The target is an SRPBCC family protein.

Target sequence: MSDSKKPTWSASGVVDAPPKEVWKALVRFLEQSGLGKVTVDEAERRVSLQGEWWYRGEHIVKDHNGGSLIQYRVYNIAPGTTRWMVPLFAPSKGKLREQFQDLLRTLGQTLRAGARYRPSKISSE

Starting nanobody, numbered sequentially rather than by an antibody scheme: EVQLVESGGGVVQPGRSLRLSCAASGYNLLFSIMSWVRQAPGKGLEWIGDIPGNDITNYNPSLKSLVTISRDDSTNTLYLQMNSLRAEDTAIYYCAKSKYPKPTGTDLWGKGTLVTVSS

This is the structural model for those sequences.
């Protein structure tokens, strides 16, 4: 599959609920979304949602000060022959941020917990 | 499973407007290129336009002033707005998904929705 070492975009979010509960809710949400192929790594608490061309979104849930940190990374997994075309068609970073913020809000509502967005160093927005 | 389901067709009077919908499941429209295509009775397929994730839409020049393609990311739904409909716009309207923006890219079609423009 993709051999990219760097995500095209990344961000973090904090959810004020135990990592196990956040993890279960996140996996369920992504599996029920119907928006792509979901791959789950229970041991690493990593879940990926993958499209058919270029998109792979990876979420990793970690312990964070008694709550949870969700690290979100977007990768360009297009085949080498079409990888260069992706910036011409891909959504803006603002759209990706909006979708991740919506995910965090949904998790917070589902778990009745605080949830907040934290931009990554790669994205200084 | 990936599915595309068109709706919103029906019989309309000339000069009226109509909005068609295409609900997608199994795939996020934001990360693909979506198209509308139609086939009038006895005619070949006619490309109407497409919309990639960056929302820079492309249209068939002959239809450009009459149609608008849009996408609602929250419902994963594609739309085709058609205005000033004429009898020649009678056709089965399909939405389509492409893996890439290449000639070999279209890999999924909806079932189609019939639009009949008639008095």
């Amino acid at each position: 599959m993709s051999d990219s070492k760097k995500p095209t975009w990344s961000a973090s979010g904090v959810v004020d609920a135990p990592p196990k509960e956040v993890w279960k809710a996140l996996v369920r949400f992504l599996e029920q979304s119907g928006l792509g192929k979901v791959t789950v790594d229970e041991a690493e608490r990593r879940v990926s949602l993958q499209g058919e061309w270029w998109y792979r979104g990876e979420h990793i849930v970690k312990d964070h000060n008694g709550g949870s940190l969700i690290q979100y990374r977007v990768y360009n997994i297009a085949p080498g022959t079409t990888r260069w075309m992706v910036p011409l068609f891909a959504p803006s970073k603002g759209k990706l941020r909006e979708q991740f913020q919506d995910l965090l809000r949904t998790l917070g509502q589902t778990l009745r917990a605080g949830a907040r967005y934290r931009p990554s160093k790669i994205s200084s927005e | 499973e990936v599915q595309l389901v068109e709706s919103g067709g029906g019989v309309v009077q000339p000069g009226r407007s109509l909005r068609l919908s295409c609900a997608a499941s199994g795939y996020n429209l934001l990360f693909s290129i979506m198209s509308w295509v139609r086939q009038a009775p006895g005619k070949g397929l006619e490309w109407i336009g497409d919309i990639p994730g960056n929302d820079i839409t492309n249209y068939n020049p002959s239809l450009k002033s009459l149609v608008t393609i849009s996408r609602d990311d929250s419902t994963n739904t594609l739309y085709l707005q058609m205005n000033s409909l004429r009898a020649e716009d009678t056709a089965i309207y399909y939405c389509a998904k492409s893996k890439y923006p290449k000639p070999t890219g279209t890999d999924l079609w909806g079932k189609g929705t019939l639009v009949t423009v008639s008095s």

Every structure and binding effect described here is a computational prediction, not a measurement.

## Design 1: position 31

The predicted consequence of leucine in place of the binder's Phe31 is weaker binding. In the parent sequence, meaning the best design so far, this CDR1 ring rests against target Trp54, Tyr55, Pro91 and Leu96. The leucine variant cannot be placed reliably on the target. Leucine is hydrophobic too, but probably lacks the broad, flat face this patch favors.

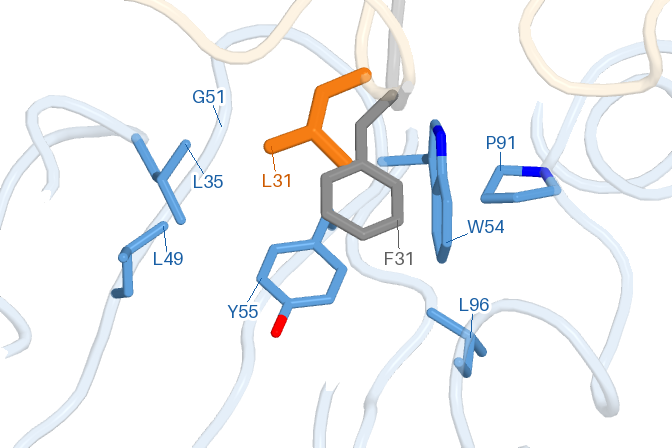
Leucine (orange) in place of Phe31 (gray), with target residues including Trp54, Tyr55, Pro91 and Leu96 in blue. Each close-up shows one of several predicted models, with close polar atoms joined by dashes; a bond that most other predictions lack is treated as absent in the text.

## Design 2: position 28

With serine in place of Asn28, we'd expect binding on par with the parent's. Either CDR1 residue lies against target Leu35 and shares a backbone hydrogen bond with it, which suggests that the asparagine amide is dispensable. The parent keeps Asn28.

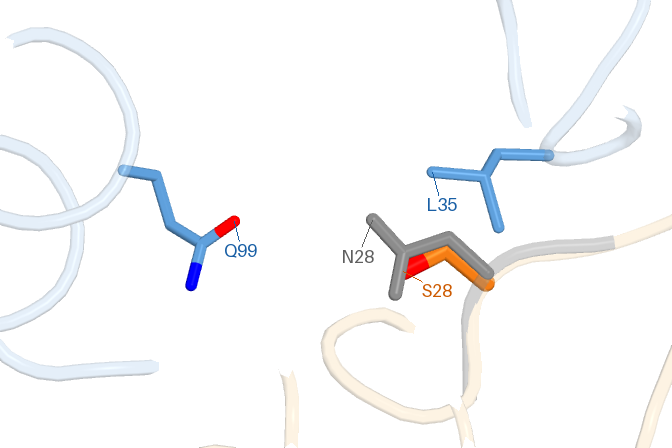
Serine in place of Asn28, beside target Leu35 and Gln99.

## Design 3: position 55

Given glutamine in place of Asp55, the binder is predicted to hold the target far more loosely. This CDR2 aspartate only grazes target Lys95, yet the variant has no dependable bound structure. Losing a negative charge near the lysine may matter, but so light a contact does not explain the size of the effect.

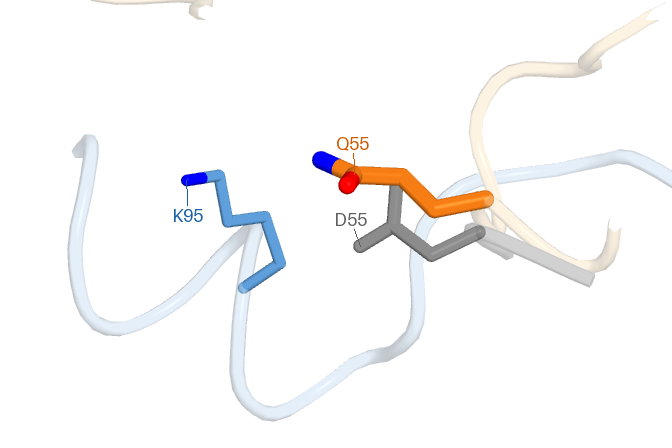
Glutamine in place of Asp55, with target Lys95.

## Design 4: position 100

In terms of predicted binding, glycine in place of Tyr100 is a large improvement over the parent sequence. The CDR3 tyrosine leans on target Trp53, whereas glycine hardly reaches it, so the contacts alone do not account for the gain. Perhaps the ring crowds the interface, or glycine allows a backbone shape that suits the loop. Gly100 is carried forward.

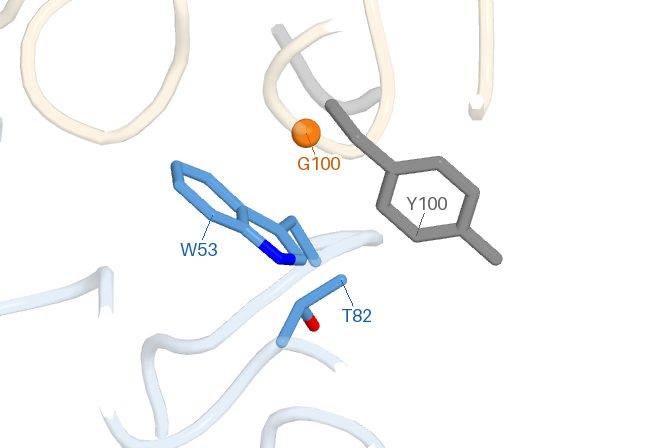
Glycine in place of Tyr100, near target Trp53 and Thr82.

## Design 5: position 53

The computed consequence of serine in place of Gly53 is greatly weakened binding. This CDR2 glycine makes a backbone-to-backbone hydrogen bond with target Phe89, and with serine no convincing complex emerges. Where two main chains approach so closely, there may be no room for even a small side chain.

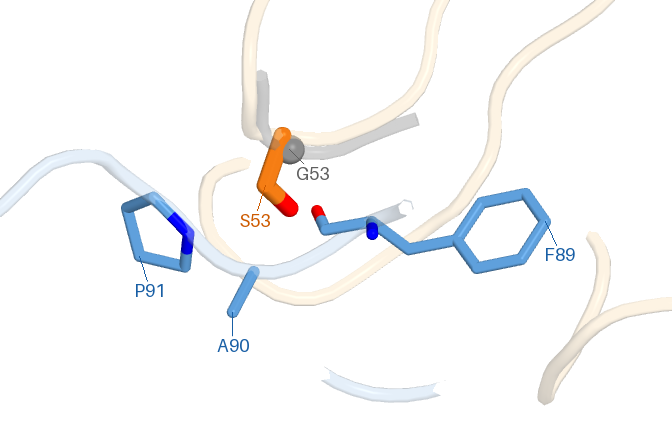
Serine in place of Gly53, with target Phe89, Ala90 and Pro91.

## Design 6: positions 27 and 31

For the variant with asparagine in place of Tyr27 and leucine in place of Phe31, we'd expect much weaker binding than the parent's. In CDR1, Tyr27 bonds through its backbone to target Gly34 and lies against target Gly51 and Glu52, while Phe31 covers the target's patch around Trp54. Without the two rings, the binder's placement is uncertain. Leu31 is already unfavorable alone, so we cannot say what Asn27 contributes.

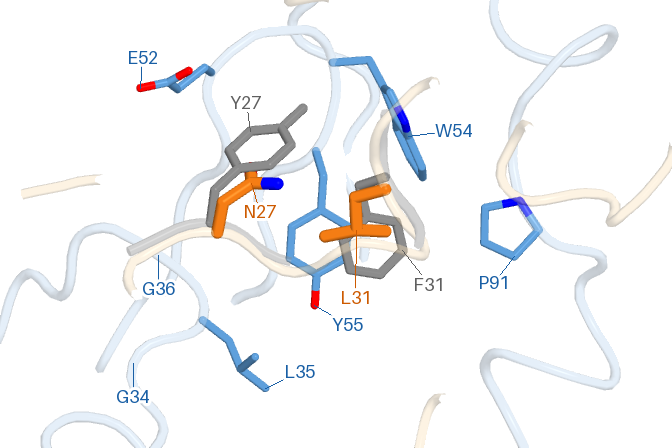
Asparagine in place of Tyr27 and leucine in place of Phe31, near target Gly34, Glu52, Trp54 and Tyr55.

## Design 7: position 32

With valine in place of Ser32, the modelled binder grips the target more tightly. The CDR1 serine has no lasting contact, but valine settles against target Glu52. Binder Val2 and Lys97 also gain packing against that glutamate, and binder Lys99 meets target Trp53. In exchange, binder Tyr27 loses its hydrogen bond to target Gly34 and its contact with Gly51, and binder Pro101 leaves target Trp53.

Glutamate has a nonpolar stem beneath its charge, and enclosing that stem plausibly outweighs the losses. Val32 joins Gly100 in the parent sequence.

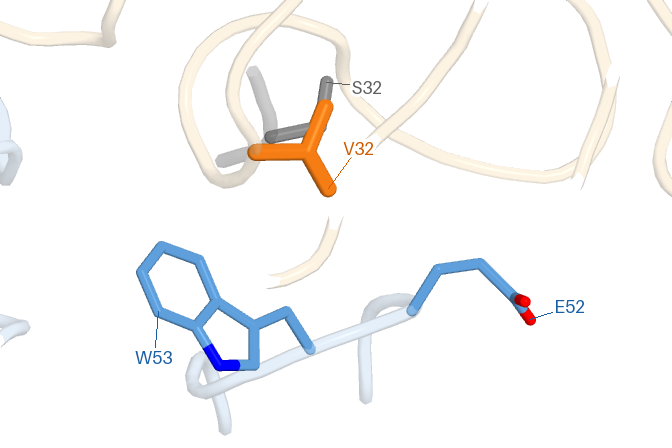
Valine in place of Ser32, beside target Glu52 and Trp53.

## Design 8: position 28

For predicted binding, aspartate in place of Asn28 is a long step backward. Aspartate still touches target Leu35, but the backbone hydrogen bond disappears, and binder Pro101 takes over from Lys99 at target Trp53. Since aspartate is nearly the shape of asparagine, and neutral serine is tolerated, the negative charge is the likely cause.

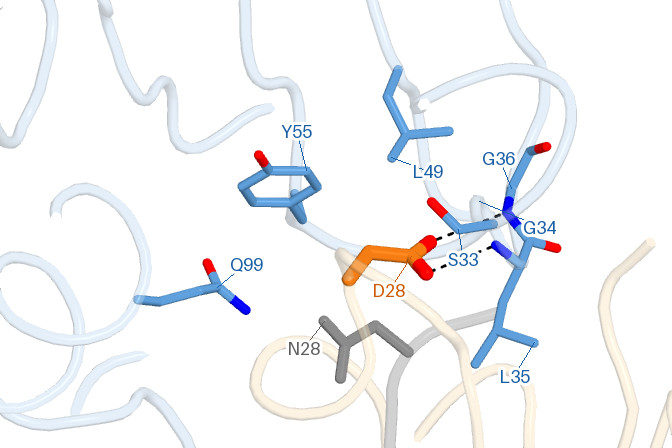
Aspartate in place of Asn28, among target Gly34, Leu35, Gly36 and Gln99.

## Design 9: position 54

Glutamine in place of Asn54 results in sharply weakened binding in the prediction. The CDR2 asparagine hydrogen-bonds to the backbone of target Leu88, and it both rests on target Phe89 and pairs with its main chain. No reliable arrangement is found for glutamine. It offers the same amide one carbon farther out, so reach appears to matter here.

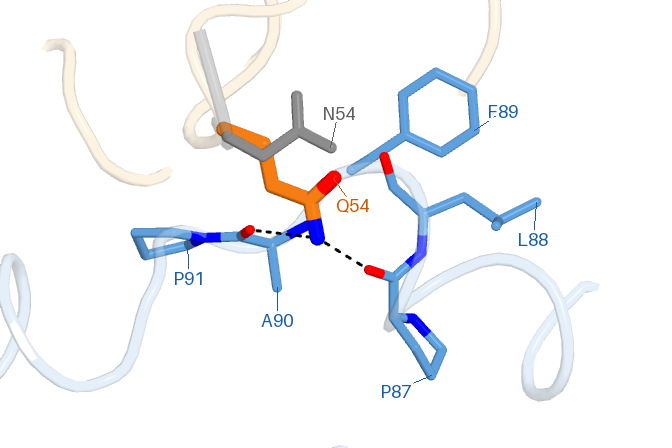
Glutamine in place of Asn54, along target Pro87 to Pro91.

## Design 10: position 31

With tyrosine in place of Phe31, binding is expected to roughly match the parent's. Both residues hydrogen-bond through their backbone to target Trp54 and press against target Trp54, Tyr55, Pro91 and Leu96. Taken with the leucine result, this points to the aromatic ring as the useful feature, with the hydroxyl adding little. Phe31 stays.

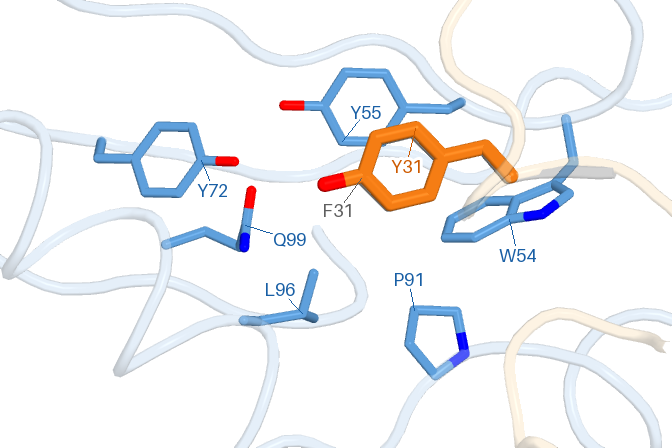
Tyrosine in place of Phe31, among target Trp54, Tyr55, Pro91 and Leu96.

## Design 11: positions 31 and 32

With tryptophan in place of both Phe31 and Val32, the binder is predicted to attach far more loosely. The parent residues sit against the target's Trp54 patch and Glu52, respectively, and the variant finds no well-defined fit. Two adjacent indole rings may overfill the space, though neither substitution can be blamed individually.

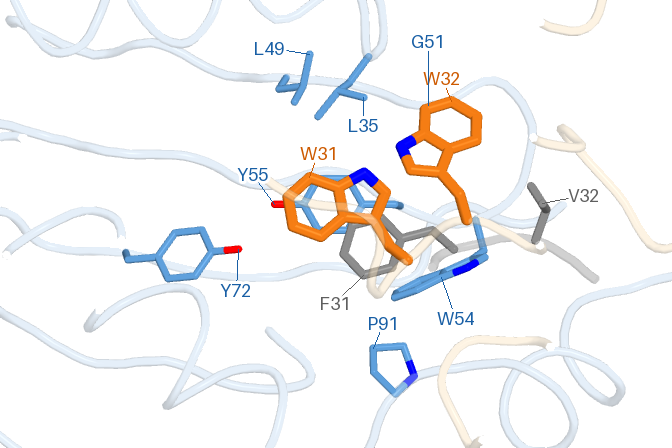
Tryptophan in place of both Phe31 and Val32, near target Trp54, Tyr55 and Pro91.

## Design 12: positions 30 and 31

In terms of computed binding, isoleucine in place of Leu30 together with leucine in place of Phe31 is a major setback. In CDR1, Ile30 keeps the contacts with target Pro91 and Lys95 and adds Gln99. Leu31 retains only target Tyr55, giving up Pro91, Leu96 and both the packing and the hydrogen bond at Trp54.

Elsewhere, binder Asn28 gains a hydrogen bond to target Gln99, and the contacts around target Glu52 and Trp53 are reshuffled. The losses at position 31 agree with design 1, but the effect of Ile30 is not isolated.

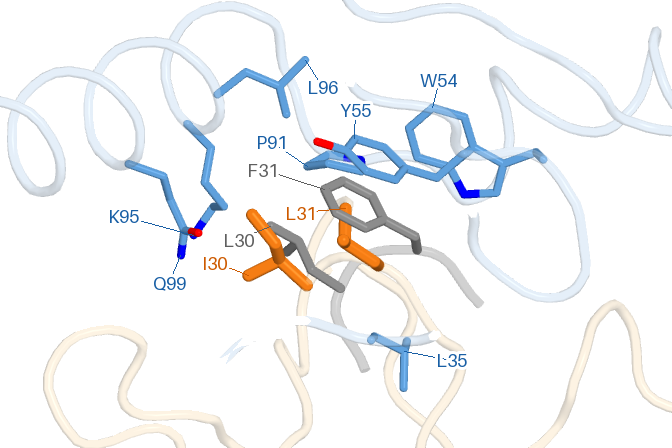
Isoleucine in place of Leu30 and leucine in place of Phe31, with target Trp54, Tyr55, Pro91 and Lys95.

## Design 13: position 98

The modelled consequence of isoleucine in place of Ser98 is much weaker binding. This CDR3 serine just brushes target Trp53, and isoleucine has no persistent contact, so the effect is probably indirect. Binder Val2, Tyr27 and Lys97 all lose their packing against target Glu52. Binder Lys99 reaches that glutamate and binder Pro101 gains target Trp53 and Thr82, apparently without making up the difference.

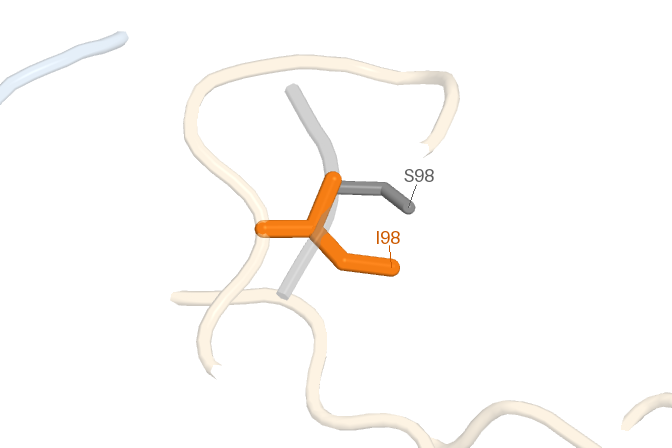
Isoleucine in place of Ser98, with no target residue near enough to draw.

## Design 14: position 53

For the variant with arginine in place of Gly53, we'd expect binding far below the parent's. Glycine pairs with the backbone of target Phe89, whereas the arginine variant cannot be positioned with confidence. Small serine and long, charged arginine both fare badly, suggesting that this site needs glycine's compactness or backbone freedom.

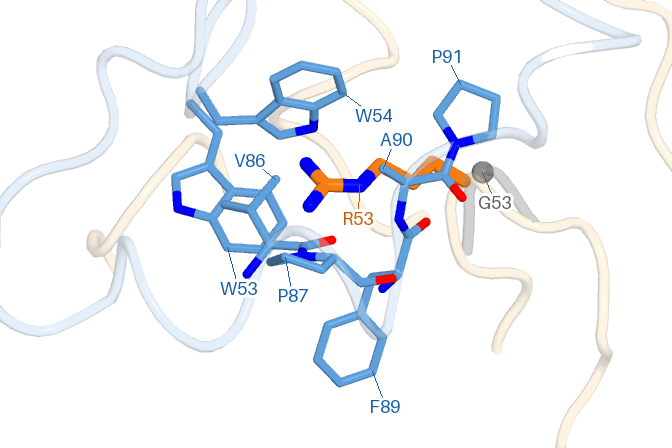
Arginine in place of Gly53, overlaid on the parent's pose, near target Trp53, Trp54, Phe89 and Pro91.

## Design 15: position 33

Given tyrosine in place of Ile33, the binder's predicted hold is much looser. This CDR1 isoleucine touches both target Trp53 and Phe89, and the variant yields no trustworthy complex. A compact aliphatic side chain may fit beside those two rings where a longer, rigid phenol cannot.

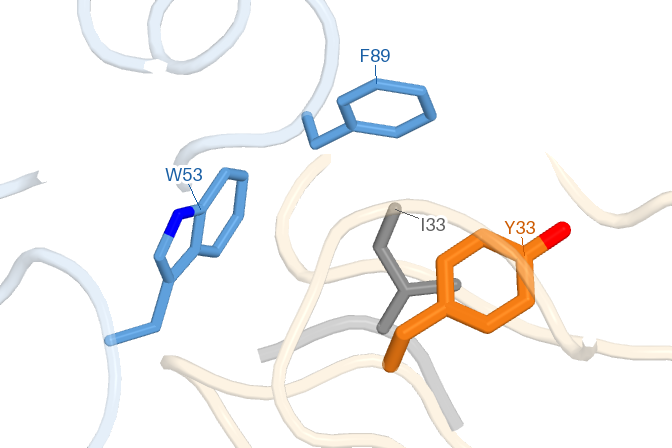
Tyrosine in place of Ile33, beside target Trp53 and Phe89.

## Design 16: positions 98 and 106

In terms of predicted binding, tryptophan in place of Ser98 with isoleucine in place of Thr106 is an improvement over the parent sequence. Ser98 only skims target Trp53, and Thr106 and the two new CDR3 residues make no steady contact. Binder Lys97 trades its salt bridge with target Glu52 for a hydrogen bond to that residue's backbone. Binder Pro101 gains target Trp53 and Thr82, while binder Lys99 leaves Trp53.

The pair may reshape the loop. Design 13 shows the same Pro101 gains, so they cannot be the whole explanation; one difference is that the packing around target Glu52 survives here. Both substitutions are carried forward, and neither can be credited alone.

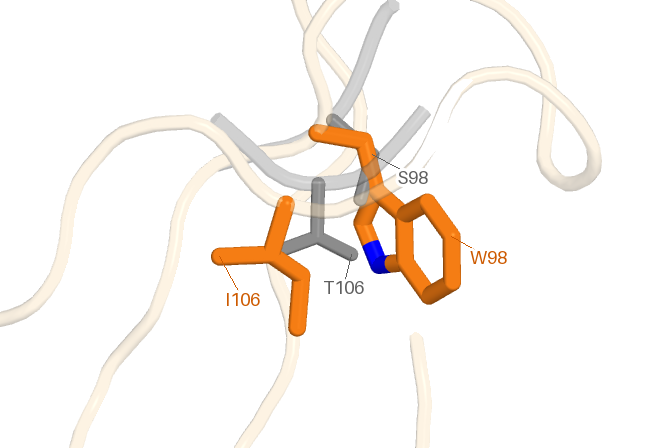
Tryptophan in place of Ser98 and isoleucine in place of Thr106, with no target residue close enough to show.

## Design 17: position 28

The expected consequence of serine in place of Asn28, on the updated parent, is essentially preserved binding. As in design 2, both residues touch target Leu35 and keep the backbone hydrogen bond, so the tolerance persists despite the changes in CDR1 and CDR3. Asn28 is retained.

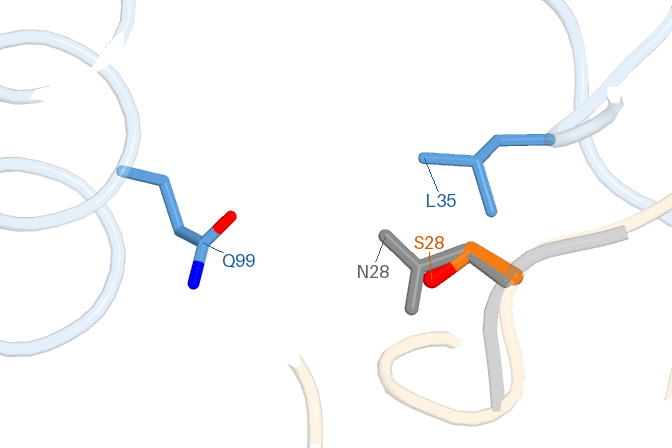
Serine in place of Asn28, with target Leu35 and Gln99.

## The best design

Design 16 ranks highest, with a confidently modelled interface and predicted binding far stronger than the starting nanobody's. It differs from the start by Val32, Trp98, Gly100 and Ile106.

Its sequence: EVQLVESGGGVVQPGRSLRLSCAASGYNLLFVIMSWVRQAPGKGLEWIGDIPGNDITNYNPSLKSLVTISRDDSTNTLYLQMNSLRAEDTAIYYCAKWKGPKPTGIDLWGKGTLVTVSS

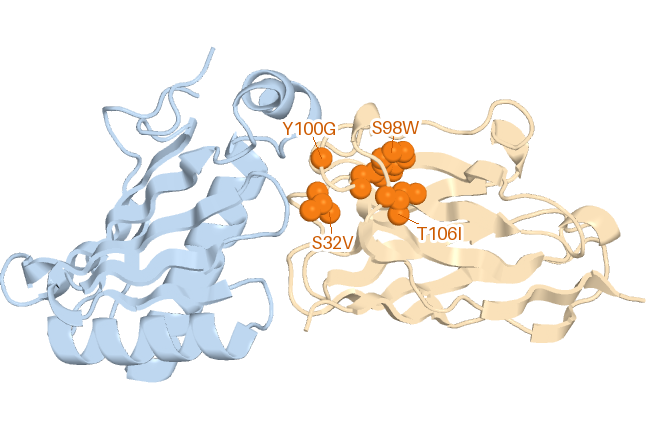
The whole complex, with the target pale blue, the binder pale orange and the side chains that differ from the start as orange spheres.

## What this target wants

The predictions favor an interface carried largely by CDR1 and CDR2. In CDR1, they favor phenylalanine or tyrosine at 31 against target Trp54, Tyr55, Pro91 and Leu96, valine at 32 against target Glu52, and isoleucine at 33 against target Trp53 and Phe89. Position 28 suits a neutral asparagine or serine that keeps the backbone bond to target Leu35. In CDR2, they favor Gly53 and Asn54 along the target's Leu88 and Phe89, with Asp55 near target Lys95.

In CDR3, Lys97 and Pro101 make the direct contacts, while glycine at 100 and the pairing of Trp98 with Ile106 seem to help indirectly.

The predictions argue against leucine at 31, a negative charge at 28, a side chain at 53, glutamine at 54 or 55, tyrosine at 33, paired tryptophans at 31 and 32, and isoleucine alone at 98.